Client: My target is an MmcQ/YjbR family DNA-binding protein from Eubacteriales, and I have an 82-residue minibinder.

Target: MKYEWLDEYLLSLPGAEKDYKPEWAWFRYMIRGKLFAAVCSPRGMKDAAYNGHDLVNLKCGPAEAELLRAQHPEILPGFYCDKRLWIACLLDGALPDRVLRDLCANSHRLVLEKLPKYVQREILGE

Starting design: SARAAAARIAKRVLAEIRELGVYLDEEEAVELLLEHYRREKGVEISDDDDDDYLYPFLMFYLERNLPELRRIFMGPSAEEQQ

Co-folded model of the target and the binder:
Amino acid sequence: MKYEWLDEYLLSLPGAEKDYKPEWAWFRYMIRGKLFAAVCSPRGMKDAAYNGHDLVNLKCGPAEAELLRAQHPEILPGFYCDKRLWIACLLDGALPDRVLRDLCANSHRLVLEKLPKYVQREILGE
Amino acid sequence: SARAAAARIAKRVLAEIRELGVYLDEEEAVELLLEHYRREKGVEISDDDDDDYLYPFLMFYLERNLPELRRIFMGPSAEEQQ
């Protein structure tokens, strides 16, 4: 995988926890059980656009998701996630490290912001 | 309710399901999600269940069962050809 920093960076984000979902073959990164990133390597899927790539699903604003996909061929609609709200960043493409890192942080922020305020304060140490 | 939560997911997945060659209406998608969730989890879906879990839950079920589901839920043009 081109982005060797990805796992460590995702886990450095406040409240991040990782598990593996064997039924989906996803490494999931969650805040209090709420997904903000999923890393997988689809293979043999009926939607062939994802096959043969390592990717990360990330949450995104709907308008921003549309713009990002138009700007970056390596950004696809989320893999088996709600395609209005999720993008799939191919991890074997040319997406700059800074761009991918910012997208990961934004996904984390979007998920964190939806949690109850007292939970947000606990996670952020406030 | 379980049915309300399932309907929320079904409404979002229908167009994607059709791209996979499975022609469900909303009620059929709701029933599939409720049945599969109950079978796999041993409990009913609740109103508090996370859409970001339920969406891939349904999609991977459909993926694993596509040949049977395509045969059962054929599109109108496929039915016209038979």
């Amino acid at each position: 995988m081109k982005y060797e920093w990805l796992d460590e960076y995702l886990l450095s984000l406040p409240g991040a926890e990782k598990d593996y979902k064997p039924e989906w073959a996803w490494f999931r990164y969650m805040i209090r059980g709420k997904l903000f990133a999923a890393v997988c390597s689809p293979r043999g899927m009926k939607d062939a656009a994802y096959n043969g790539h390592d990717l990360v699903n990330l949450k995104c604003g709907p308008a921003e998701a549309e713009l990002l996909r138009a700007q970056h061929p390596e950004i696809l609609p989320g893999f088996y996630c709600d395609k209005r709200l999720w993008i799939a960043c191919l991890l074997d493409g040319a997406l700059p490290d800074r761009v991918l890192r910012d997208l990961c942080a934004n996904s984390h922020r979007l998920v964190l912001e939806k949690l109850p305020k007292y939970v947000q304060r606990e996670i952020l140490g406030e | 309710s379980a049915r309300a939560a399932a309907a929320r997911i079904a409404k979002r997945v229908l167009a994607e399901i059709r791209e996979l060659g499975v022609y469900l209406d909303e009620e059929e998608a709701v029933e599939l999600l409720l049945e599969h969730y109950r079978r796999e989890k041993g409990v009913e879906i609740s109103d508090d269940d996370d859409d970001d879990y339920l969406y891939p839950f349904l999609m991977f079920y459909l993926e694993r069962n596509l040949p049977e589901l395509r045969r059962i839920f054929m599109g109108p043009s496929a039915e016209e050809q038979q």

How does it sit?

Consultant: All structures and binding changes here are computed predictions, not measurements. The binder's third helix lays Y53, Y55, P56, F57, M59 and F60 across an aromatic patch around target W24, W26 and Y80. Binder R12, E16, D52 and E63 form salt bridges with target D82, K83, K59 and K46, respectively. Each step starts from the baseline, the best design so far.

Client: Does E16→D gain or lose affinity?

Consultant: It loses a great deal of predicted affinity. E16, in the first helix, lies against target K83 and pairs with its charge. Aspartate is one carbon shorter, so reach may be the problem, but the variant has no reliable placement to inspect.

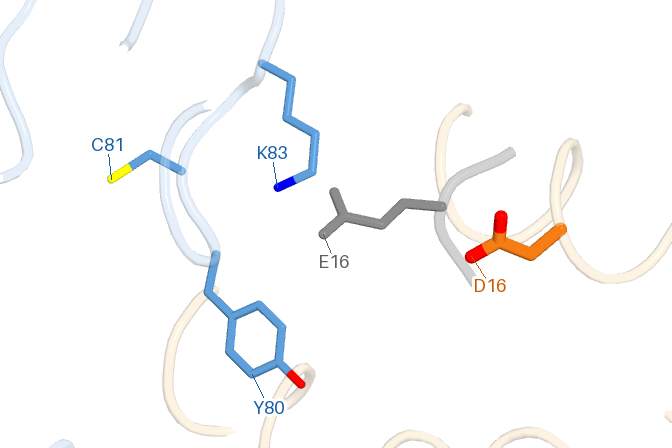
E16→D overlaid on the earlier pose, with the old side chain gray, the new one orange, and target Y80, C81 and K83 blue. The close-ups each come from a single predicted structure, whose polar contacts are dashed; the description keeps to bonds found in a majority of the models.

Client: Would ordering F60→M give me a better binder?

Consultant: No, the prediction is a far worse one, with no trustworthy pose. F60 nestles among target W24, W26, M45, F79 and Y80, and flexible methionine probably cannot stand in for a flat ring there.

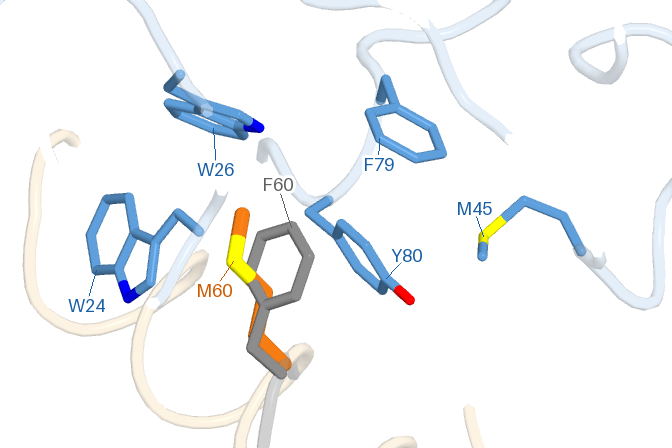
F60→M among target W24, W26, M45, F79 and Y80.

Client: Which direction does binding move with D52→E?

Consultant: Sharply downward, as modelled. D52, in the third helix, bridges to target K59 and hydrogen-bonds to target W86. Glutamate keeps the charge yet yields no dependable complex, suggesting that its extra length spoils the geometry.

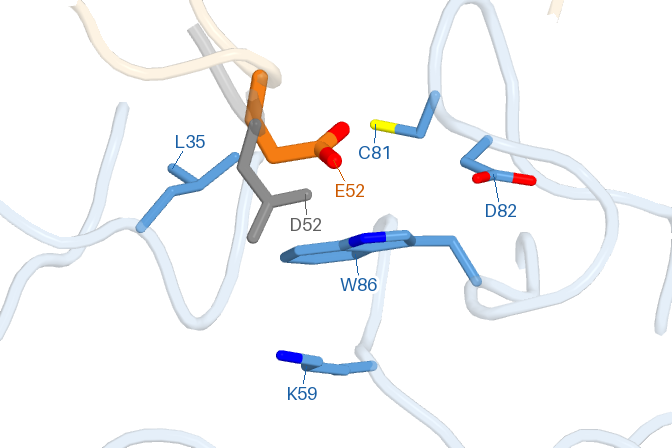
D52→E near target K59 and W86.

Client: Does F60→I undermine what the baseline does well?

Consultant: Yes, predicted binding weakens. Isoleucine still touches target W24 and Y80 but loses W26, M45 and F79, while binder E63 lets go of target K46. The smaller, branched side chain seems to underfill the site.

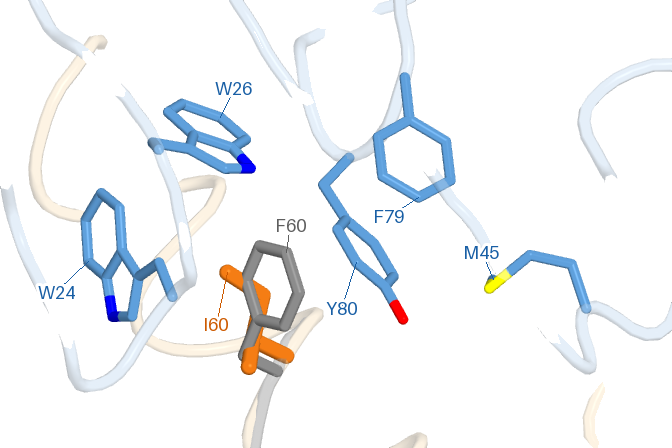
F60→I among target W24, W26, M45, F79 and Y80.

Client: Tell me whether L66→F gains or loses affinity.

Consultant: It gains predicted affinity and becomes the baseline. Loop residue L66 rests on target K46, whereas phenylalanine has no lasting target contact. Elsewhere, binder D48 and F73 gain backbone hydrogen bonds to target K34 and K46, and binder M74 meets target M45, although binder F60 and E63 shed some contacts. The benefit looks indirect, perhaps from repositioning the binder's tail.

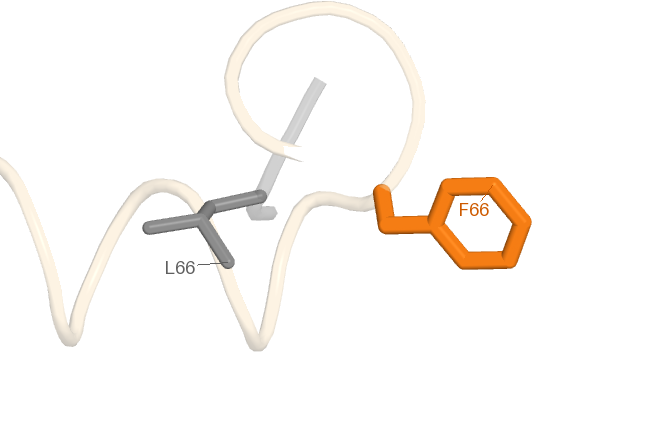
L66→F, with the old binder overlaid on the new pose and no target residue near enough to draw.

Client: Would M74→L make a better binder than I have now?

Consultant: No, expect a much worse one. Either side chain at this loop position touches target M45, and binder Y53 loses contact with target K21. The contacts don't explain so large a drop.

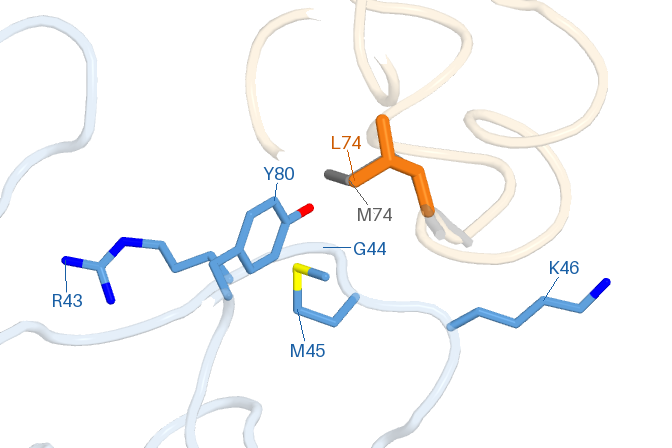
M74→L beside target G44, M45 and K46.

Client: Which way does Y55→H move binding?

Consultant: Downward, by prediction. Y55 spans target Y80, C81 and D82, while the smaller histidine misses Y80, which may account for it. Binder D48 also loses its bond to target K34.

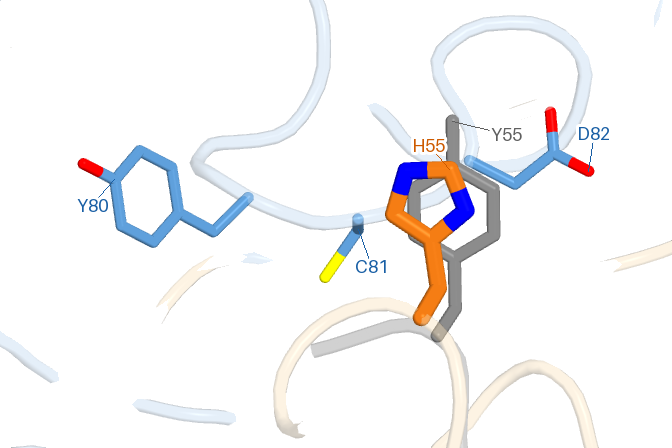
Y55→H beside target Y80, C81 and D82.

Client: Does Y55→H + P56→V undermine the baseline?

Consultant: No, predicted binding keeps pace, though the pair isn't carried forward. Histidine again misses target Y80, but valine keeps proline's contacts with target W24 and W26 and adds Y80 and C81. Since Y55→H alone is worse, valine appears to compensate. Binder E16 also trades its salt bridge with target K83 for a bond to that residue's backbone.

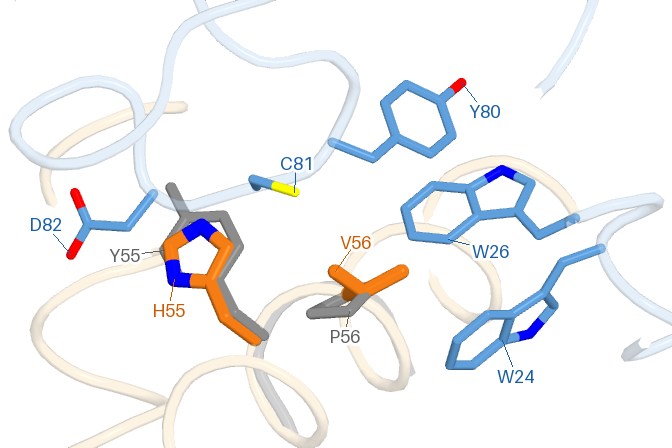
Y55→H + P56→V with target W24, W26, Y80, C81 and D82.

Client: On this baseline, does F60→I gain or lose affinity?

Consultant: It again loses predicted affinity. F60 now contacts target W24, W26 and Y80, and isoleucine drops only W26. That loss is common to both backgrounds, so reaching this tryptophan probably matters.

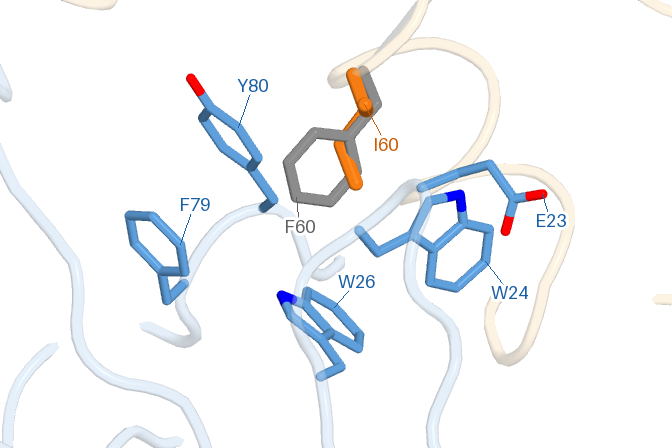
F60→I near target W24, W26 and Y80.

Client: Would ordering E40→V get me a better binder?

Consultant: No, an equivalent one by prediction, so the baseline stands. E40, in the second helix, sits near the similarly charged target E23. Valine removes that pairing without making a stable contact, suggesting the repulsion costs little.

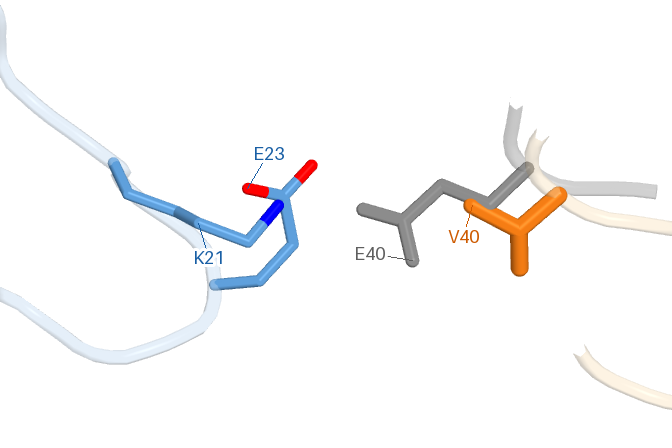
E40→V near target K21 and E23.

Client: Where does binding go with R64→E?

Consultant: Downward, as computed. R64, in the third helix, donates a hydrogen bond to the backbone of target E23, which glutamate cannot do. Binder Y53 also comes off target K21 and W24, and a new salt bridge from binder D49 to target K34 apparently fails to compensate.

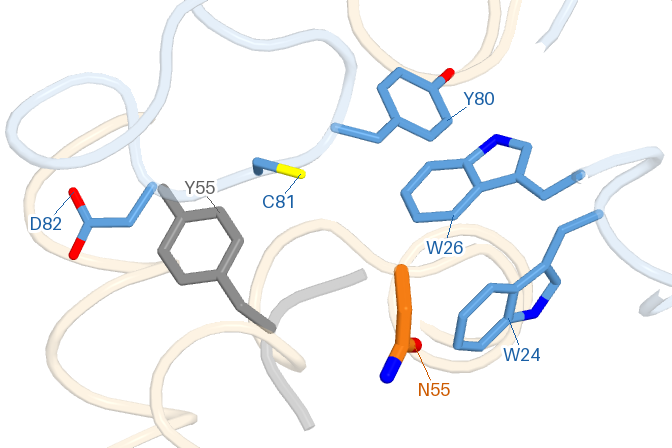
Y55→N overlaid on the earlier pose near target Y80, C81 and D82.

Client: Does Y55→N undermine the baseline?

Consultant: Yes, severely in the prediction, leaving no credible pose. Asparagine is small and polar, and probably gives up the ring packing on target Y80, C81 and D82 that histidine partly preserves.

Client: So neither Y55→N nor R64→E is carried forward?

Consultant: Neither. Both are compared with the same baseline, which keeps binder Y55 and R64.

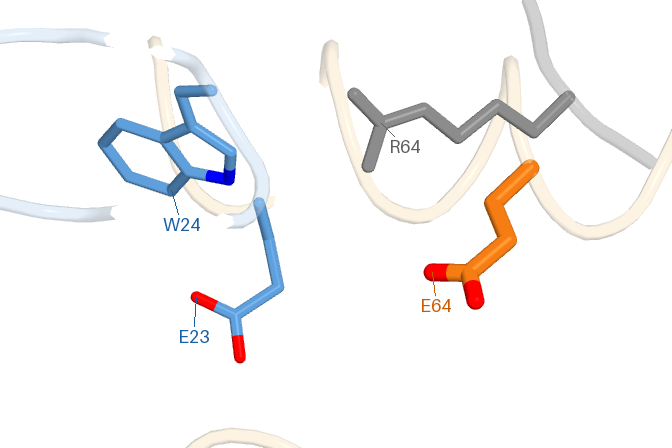
R64→E beside target E23 and W24.

Client: Tell me whether F60→H gains or loses affinity.

Consultant: It loses heavily in predicted affinity, and its placement is uncertain. Histidine is aromatic but smaller and more polar than phenylalanine, so a ring alone seems insufficient between target W24, W26 and Y80.

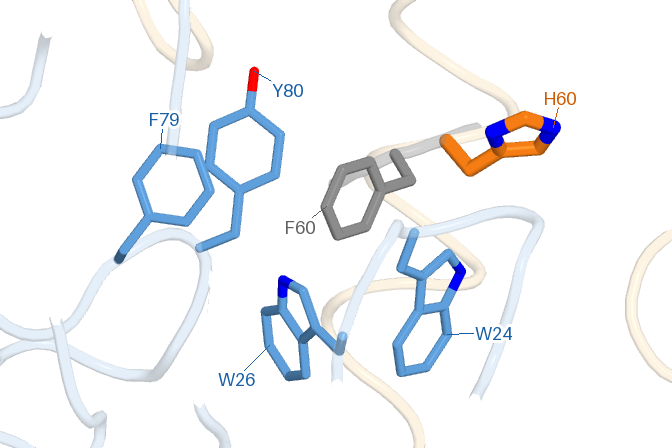
F60→H overlaid on the earlier pose among target W24, W26, F79 and Y80.

Client: Would E16→Q give me a better binder?

Consultant: No, a worse one is expected. Glutamine matches glutamate's length but is neutral, and both the salt bridge and the packing with target K83 disappear. Charge seems to hold that contact together.

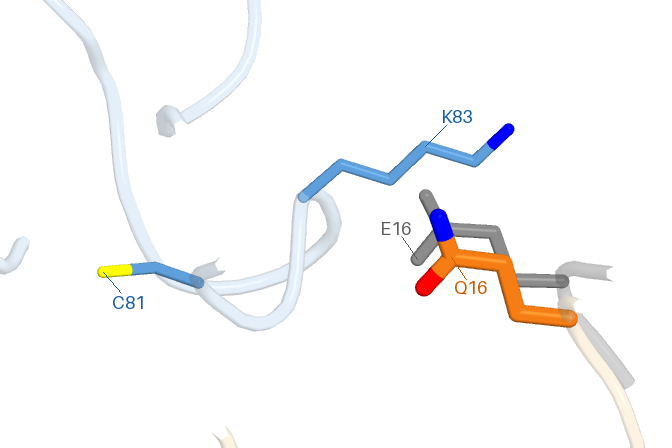
E16→Q near target C81 and K83.

Client: Which direction does binding take with D51→L + M74→Q?

Consultant: Probably downward, though the prediction leaves doubt. Leucine removes the hydrogen bond from D51, in the third helix, to target W86, while glutamine still touches target M45. Binder D50 gains a salt bridge to target K59, but binder D48 loses its bond to target K34. Neither mutation can be singled out.

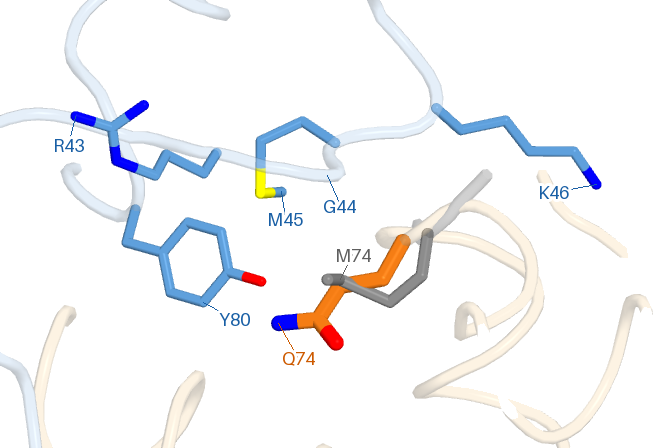
M74→Q beside target G44, M45 and K46.

Client: Does R12→K undermine what the baseline does well?

Consultant: Yes, modelled binding falls steeply, and no convincing complex emerges. R12, in the first helix, pairs with target D82 despite lying against target R84. Lysine keeps the charge, so arginine's broad, hydrogen-bonding tip may be what counts.

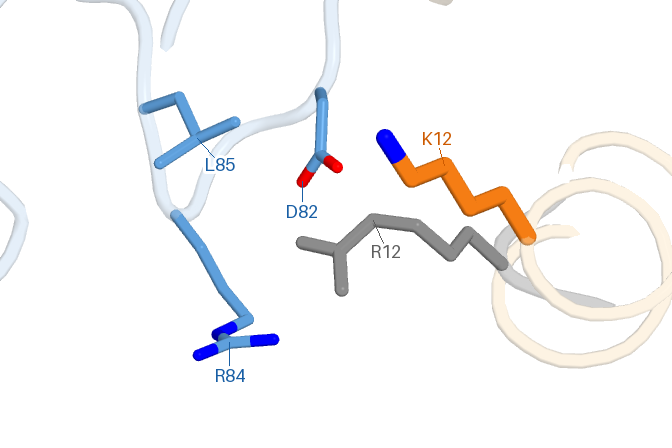
R12→K overlaid on the earlier pose near target D82, R84 and L85.

Client: Does E16→D + F73→L gain or lose affinity?

Consultant: It gains predicted affinity, and both mutations are kept. Aspartate still touches target K83 but loses the salt bridge and approaches the negative target D82. Leucine, in the fourth helix, retains the backbone bond to target K46 and adds packing on target Y80, while binder R71 gains a backbone bond to target K46. That packing may help, but F73→L is never tried alone, and E16→D alone fares badly on the starting design, so credit stays with the pair.

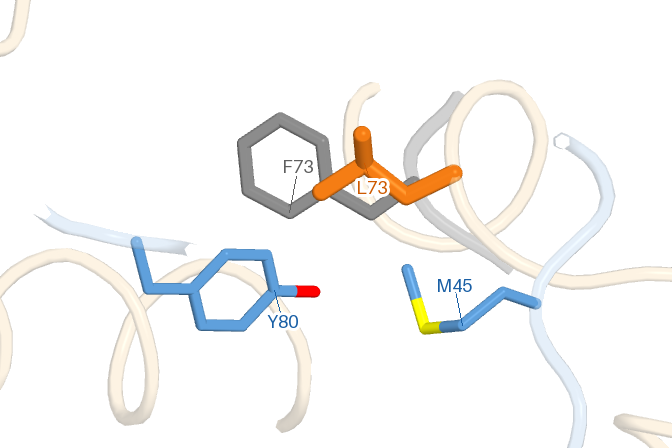
F73→L beside target M45 and Y80.

Client: Which design is best overall?

Consultant: The one carrying E16→D + L66→F + F73→L, with a confidently modelled interface and far better predicted binding than the start.

Final design: SARAAAARIAKRVLADIRELGVYLDEEEAVELLLEHYRREKGVEISDDDDDDYLYPFLMFYLERNFPELRRILMGPSAEEQQ

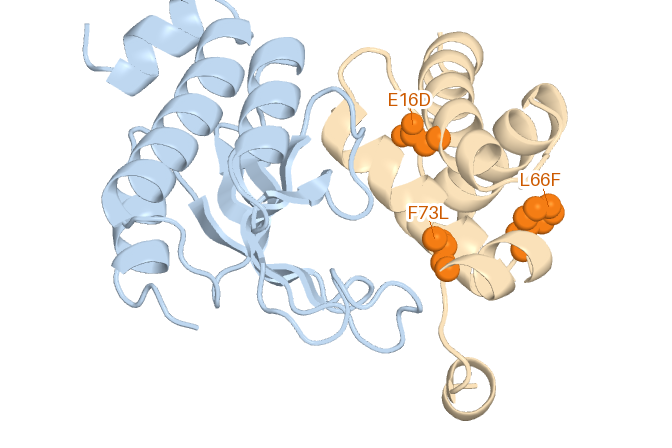
The final complex, with the target pale blue, the binder pale orange, and side chains that differ from the start as orange spheres.

Client: What does this target want from a binder?

Consultant: The predictions favor broad hydrophobic coverage of target W24, W26 and Y80. On the binder, that means phenylalanine at 60 and tyrosine at 55, supported by Y53, P56, F57 and M59. Histidine at 55 keeps pace when valine occupies 56.

Around that core, they favor precisely shaped polar partners: binder R12 for target D82, binder D52 for target K59 and W86, and binder R64 for the backbone of target E23. They also favor the binder's tail lying along target G44 to K46, with binder F66 and M74, and with L73 and D16 taken together.

Avoid shrinking binder F60, neutralizing position 16 or reversing the charge at 64. Don't assume conservative swaps are safe, either: R12→K, D52→E and M74→L each cost a great deal of predicted affinity.